The target is a MIP18 family-like domain-containing protein from Lactobacillales.

Target sequence: MNQHYNIQFHDQAIGREKEILDLLTKVIDPELGIDIVNMGLIYEVTLDEAGKCSVIMTLTTMGCPLVDYIVGDIKFALEHLPGVETVECQITFDPPWDLTKMSRYARIALGIPMNG

Starting binder sequence: PPPFFFPFPNLIIVLEAMSLPAQRRLLDRYNERADEYADRKGDPRGERMYEMFVEMAAIARAVLERREREQR

Co-folded model of the target and the binder:
């Protein structure tokens, strides 16, 4: 389970990984039409004691306008999770995204051979 | 960022790795999404979405046509 997505969970998010991931898989990357979890865009999720949920993630597209839409979808997906009062997203390109971050499901959905 | 030389570097990497049928379906999806935003009502966000999908379709088409020629 914890090896499927290589996402680091911190603080109150530990032990709630499946709940969080189930919600995040509803958020679709507009570039490739695959959810952001299977795309490998999520790097870290923290939920602190005050209910602040912090998501560290990357993007496959360039534009700031797309980041606003994706961030909005993430906030909408996570706002119903018990114990979450606020949701914040941090966009990073370190490490940069690459094909190896995609799950097996995503590679099959896009017709990407398993050996490359 | 300069959109004219590398606007979508990760897209090109994925397109090159995809099967040709999957790439054709993605191209069709981009054209459909562009059509959904073609009705500009002075909405700057909608206009940017239109431009984005038009650019992505152009890239996907160019890559697809090149790969189809190489398959022959």

Every structure and outcome here comes from comparing computed models, and none has been measured.

What does M18Q/L26I do to the binder's predicted affinity for the target?

Result: It lowers it sharply. In the starting design, the binder's loop residue M18 rests against target L110, while L26 in helix 3 grazes target E31 and L32. The mutant cannot be placed on the target with confidence, so its contacts are unknown. A polar glutamine plausibly suits a leucine neighbor less well than methionine does, though the branched isoleucine may contribute too.

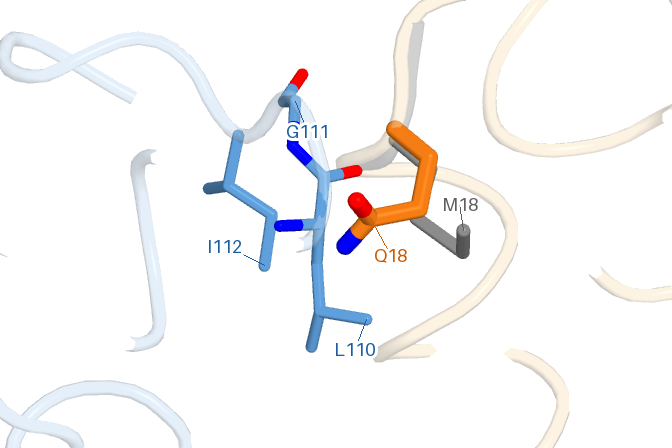
M18Q is laid onto the earlier pose near target L110, G111 and I112, with the old side chain gray, the new one orange and target residues blue. Throughout, dashed lines are the polar contacts of just the one model drawn; the discussion ignores those that don't recur across predictions.

Does the R48G/M52A mutant represent an improvement in predicted binding?

Result: No, it is about the same. Both swaps shorten side chains in the binder's helix 4. G48 keeps only a trace of the arginine's contact with target P65, but A52 still meets target L66, and binder M56 now reaches that leucine too. Neither long side chain seems essential, perhaps because a neighbor can help cover the patch.

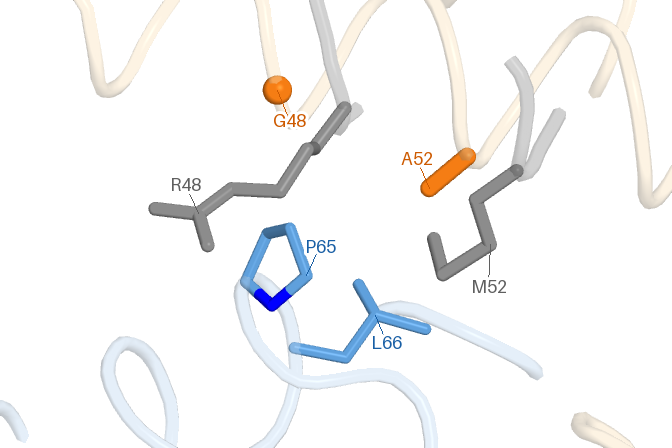
M52A and R48G are shown with target P65 and L66.

How is modelled binding affected by P7R/L26V?

Result: Hardly at all. In binder helix 1, R7 brushes target T61 and M62, where proline brushed only M62. V26 touches target E31 and L32 as lightly as leucine did. Elsewhere, binder S19 gains a backbone hydrogen bond to target L110, and binder A22 and M49 settle against target L110 and P65, respectively, with no net benefit. Position 26 accepts a smaller branched residue, which makes M18Q the likelier cause of the first mutant's loss.

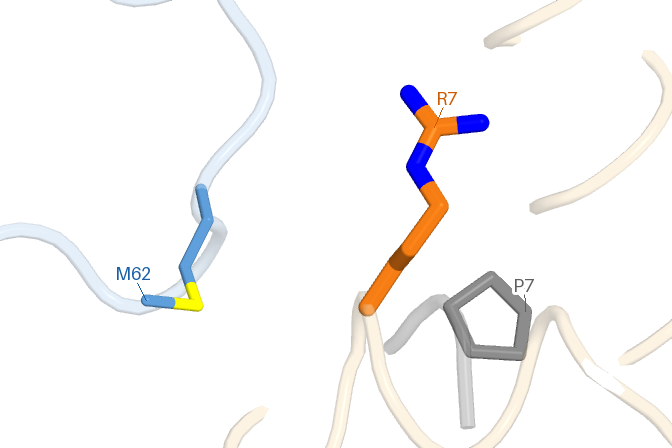
P7R is shown beside target M62.

Relative to the parent sequence, still the starting design, is L11S/V14E/A22E predicted to be a tighter or a looser binder?

Result: Far looser. In the parent's helix 2, L11 lies against target E31, and V14 nestles among target L32, W97 and L99. Binder A22 just reaches target L110 and G111. No reliable pose emerges for the mutant. Burying a charged glutamate in valine's greasy site is a likely cost, but the three swaps cannot be separated.

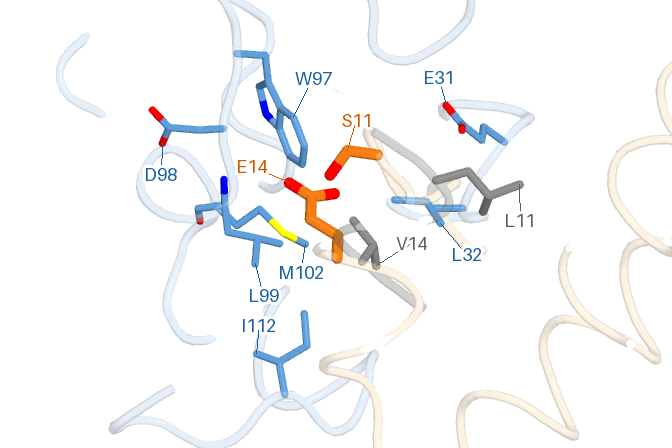
V14E and L11S are laid onto the earlier pose, among target residues including E31, L32, W97 and L99.

What would you expect if P7K/F8Y/F53Y were applied to the binder?

Result: Expect stronger binding, and this mutant becomes the parent sequence. The clearest change is at loop position 8, where phenylalanine only skimmed target E31 and tyrosine sits against target T61. K7 trades a faint contact with target M62 for one with T61, and Y53 adds a light touch on target L66 to the one on P30. An aromatic ring with a polar tip may suit the partly polar threonine surface, although no swap is tested alone.

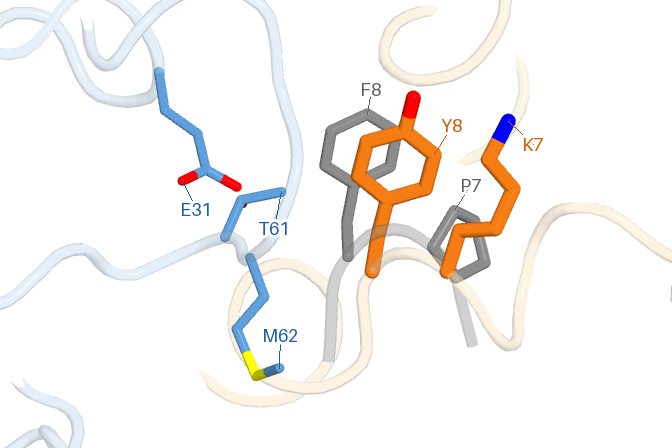
F8Y and P7K are shown with target E31, T61 and M62.

What does Y8L/L11R/M52I do to predicted affinity?

Result: It lowers it. L8 loses most of the tyrosine's contact with target T61. R11 stays against target E31 and adds a salt bridge, while I52 meets target P65 and L66 as methionine did. The new charge pair is not enough to carry this combination, possibly because exposed salt bridges compete with water and the ring at position 8 is gone.

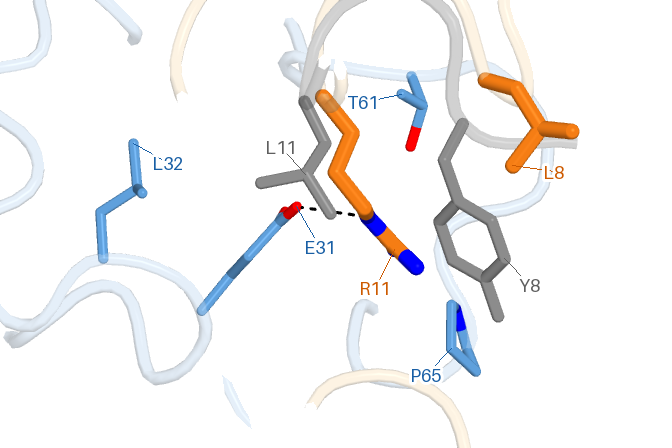
L11R and Y8L are shown with target E31, L32, T61 and P65.

Does the L26H/R48K/Y53F mutant improve on the parent's modelled binding?

Result: No, it is neither better nor worse. H26 only grazes target L32 and L110, whereas leucine sat firmly on L32. K48 shifts from target P65 to L66, F53 loses its faint touch on L66, and binder M52 picks up target P30. These small changes may cancel. Undoing F53Y at no evident cost hints that this swap was not the main source of the earlier gain.

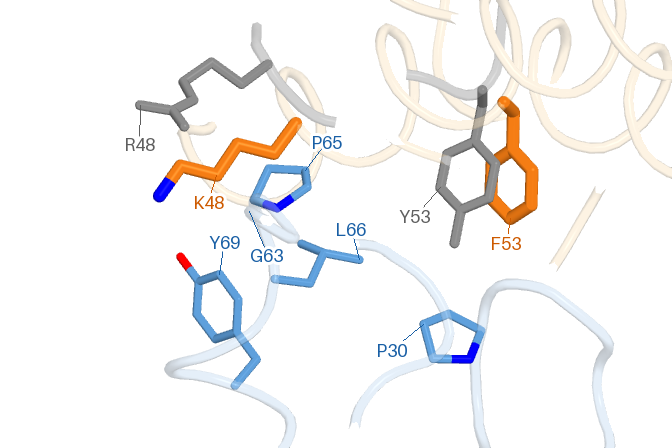
R48K and Y53F are shown near target P30, P65, L66 and Y69.

How is predicted binding affected by A17L/Y30H?

Result: Very positively, and both swaps pass into the parent sequence. In binder helix 2, L17 meets target I112 as alanine did, but has more hydrocarbon to offer it. In helix 3, H30 preserves the tyrosine's contact with target E31 and its hydrogen bond to that residue's backbone. Binder R29 also comes to rest on target G33. Better hydrophobic filling and a more compact hydrogen-bonding ring could both help, but the largely unchanged partners do not explain so large a gain.

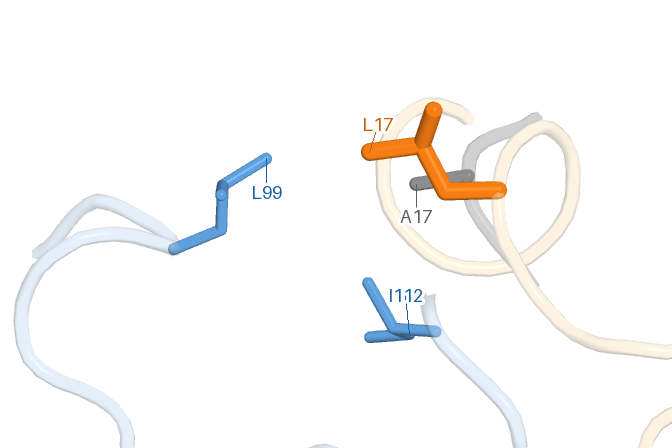
A17L is shown with target L99 and I112.

Compared with this parent sequence, is N10S/M56N modelled as a tighter or a looser binder?

Result: Much looser. S10 retains the asparagine's hydrogen bond to the backbone of target T60 and its contact with W97, and it also leans on T60. In helix 4, N56 all but loses the methionine's contact with target E31. That points toward position 56, where a short polar side chain probably covers too little surface, although serine may share the blame.

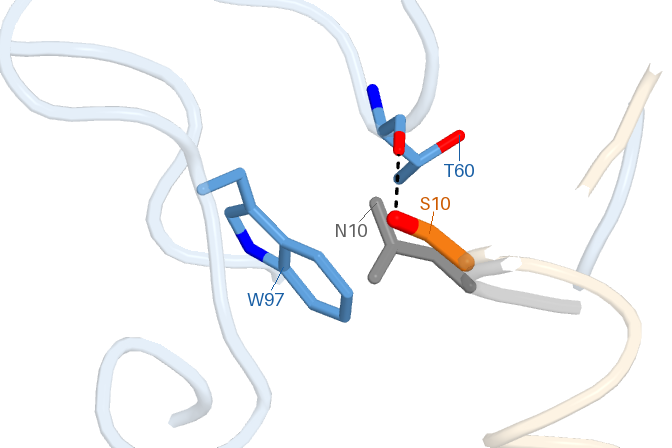
N10S is shown with target T60 and W97.

What would you expect from applying Y37W/R48G/M56F?

Result: Expect stronger binding, so the parent sequence takes on all three swaps. In binder helix 3, Y37 had no lasting contact with the target, while the larger W37 reaches target Y69. F56 keeps the methionine's contact with target E31 and extends to P30, a proline being a good partner for an aromatic face. G48 gives up target P65. Since R48G also appeared in a neutral mutant, the two new rings are the more likely source of the gain.

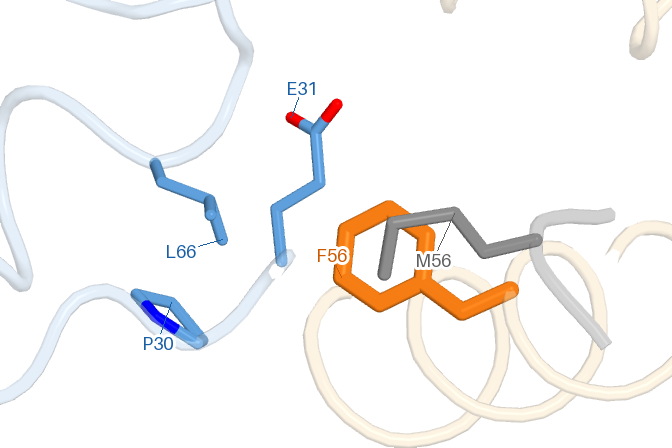
M56F is shown with target P30, E31 and L66.

What does I13L/L26W do to the computed affinity?

Result: It lowers it greatly. Binder position 13 only skims target L99 with either side chain. W26 replaces the leucine's snug contact with target L32 by a hydrogen bond to its backbone. Binder V14 gains target L99, but S19 loses its backbone bond to target L110 and its packing against G111, and A22 comes away from L110. As valine and histidine were tolerated at 26, tryptophan may simply be too bulky, prying the nearby loop off the target.

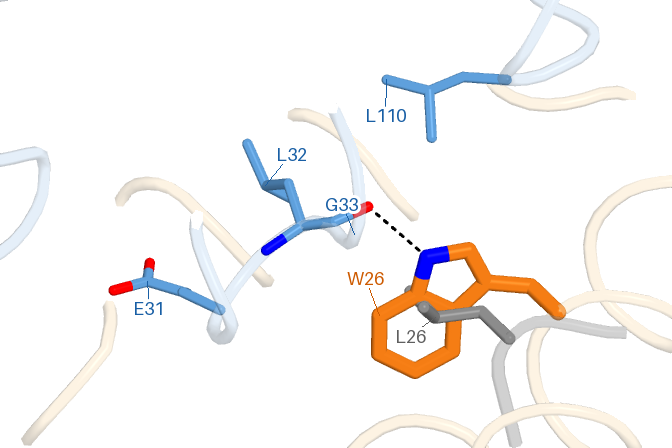
L26W is shown with target E31, L32, G33 and L110.

Is K7F/M18A/R25A an improvement in predicted binding?

Result: No, it is a large regression. F7 makes a hydrogen bond to target T61 through its backbone, and A25 loses the arginine's slight touch on target A109. A18 still meets target L110, though with far less side chain. Binder L11 loses its backbone hydrogen bond to target E31, while L11 and F56 gain contacts with target L32 and L66, respectively. Together with the glutamine mutant, this suggests that position 18 needs a long nonpolar residue.

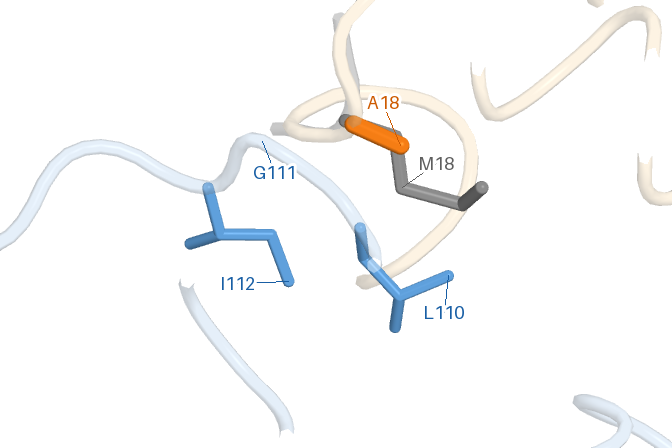
M18A is shown with target L110, G111 and I112.

How does S19Q/W37V/F56Y affect modelled binding?

Result: Negatively. Q19 keeps the serine's backbone hydrogen bond to target G111 but drops the one to L110. V37 is apparently too short to reach target Y69. Y56 covers target P30 and E31 as phenylalanine did, though binder M52 slips off P30. The lost loop bond and the lost ring contact are both reasonable explanations.

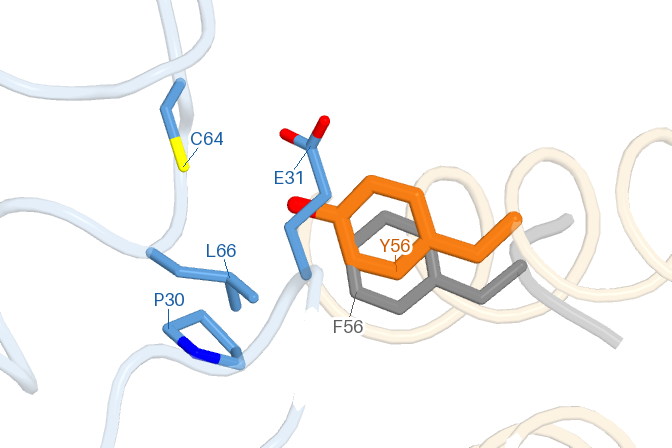
F56Y is shown with target P30, E31, C64 and L66.

Is Y8T/N10A/R29E predicted to bind more tightly or more loosely than the parent sequence?

Result: Far more loosely. T8 trades the tyrosine's light contacts with target E31 and T61 for packing and hydrogen bonding at T60. A10 touches target W97 and D98 but cannot make the asparagine's side-chain bond to the T60 backbone. E29 leaves target G33, and binder L11 loses its backbone bond to E31. Binder F5, L11 and V14 gain contacts, yet these do not compensate. Losing the polar anchors may be the cost, and a glutamate at 29 could also be unwelcome near the target's acidic E31.

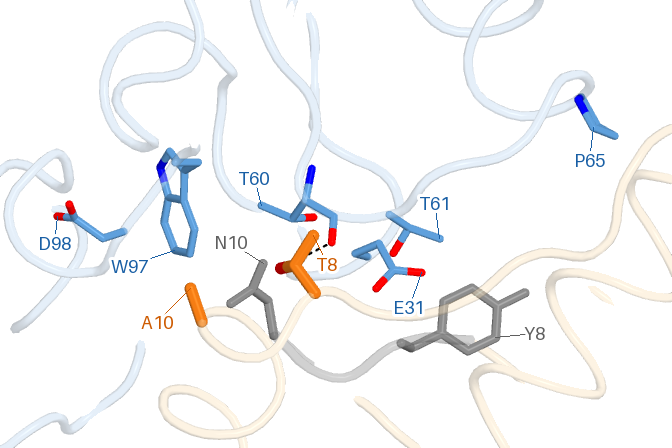
N10A and Y8T are shown among target residues including E31, T60, T61 and W97.

What would you expect if M18R/H30Y/W37Q were applied?

Result: Expect much weaker binding. The parent's M18, H30 and W37 engage target L110, E31 and Y69, respectively, and the mutant has no dependable pose. Arginine brings a charge to a hydrophobic spot, and every mutant that replaces M18 has fared badly. The other swaps, however, alter positions involved in earlier gains, so they may matter as well.

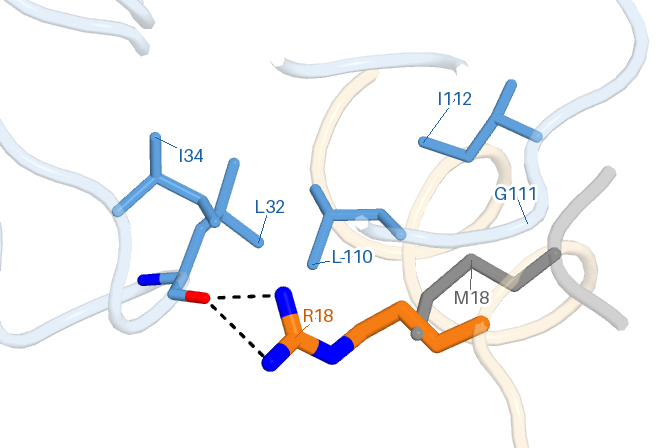
M18R is laid onto the earlier pose near target L32, I34, L110, G111 and I112.

What does Y8D/L11A/L26D do to predicted affinity?

Result: It lowers it steeply. D8 lies closer against the target than tyrosine did and hydrogen-bonds to target T60, but puts its negative charge next to target E31. A11 still touches E31 but lacks the backbone bond that L11 made, and D26 only grazes E31 and L32, giving up the leucine's firm contact with L32. Binder W37 leaves target Y69, while R29 bonds to the E31 backbone and F56 gains target L66. Charge repulsion and lost hydrophobic packing probably outweigh these additions.

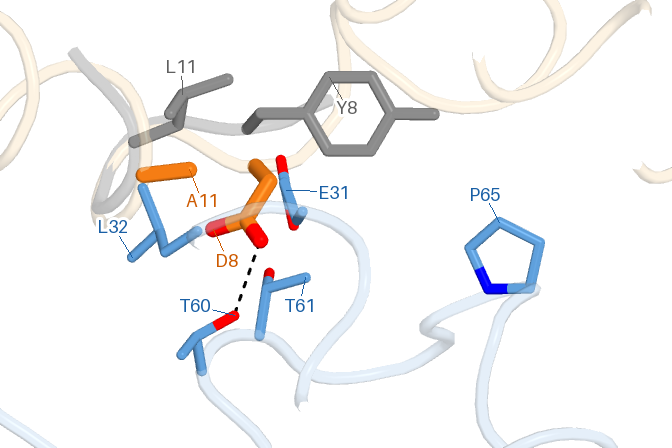
Y8D and L11A are shown with target E31, L32, T60, T61 and P65.

The best design overall is P7K/F8Y/A17L/Y30H/Y37W/R48G/F53Y/M56F, which has a confidently modelled interface and is predicted to bind far better than the start.

Final sequence: PPPFFFKYPNLIIVLELMSLPAQRRLLDRHNERADEWADRKGDPRGEGMYEMYVEFAAIARAVLERREREQR

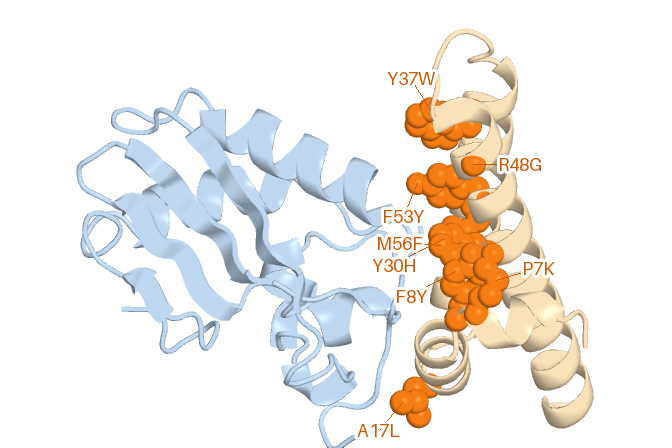
The final complex is shown with the target pale blue, the binder pale orange and the side chains that differ from the start as orange spheres.

What does this target want from a binder?

The predictions favor nonpolar side chains on its hydrophobic residues: binder V14 and a modest-sized residue at 26 against target L32, L17 against I112, and M18 against L110. They also favor tryptophan at 37 to reach target Y69, phenylalanine at 56 over P30 and E31, and tyrosine at 8 near T61. The favored hydrogen bonds mostly involve the target's backbone, linking binder N10 to T60, H30 to E31, and the main chain of S19 to L110 and G111. Leucine at 11 and arginine at 29 are best kept, while position 48 is forgiving and 52 tolerates alanine.

Because swaps always came in groups, each preference is an inference. The predictions argue against shortening M18 or making it polar, putting a charge at 14, crowding 26 with tryptophan, shrinking 37 or 56, and placing acidic residues near target E31.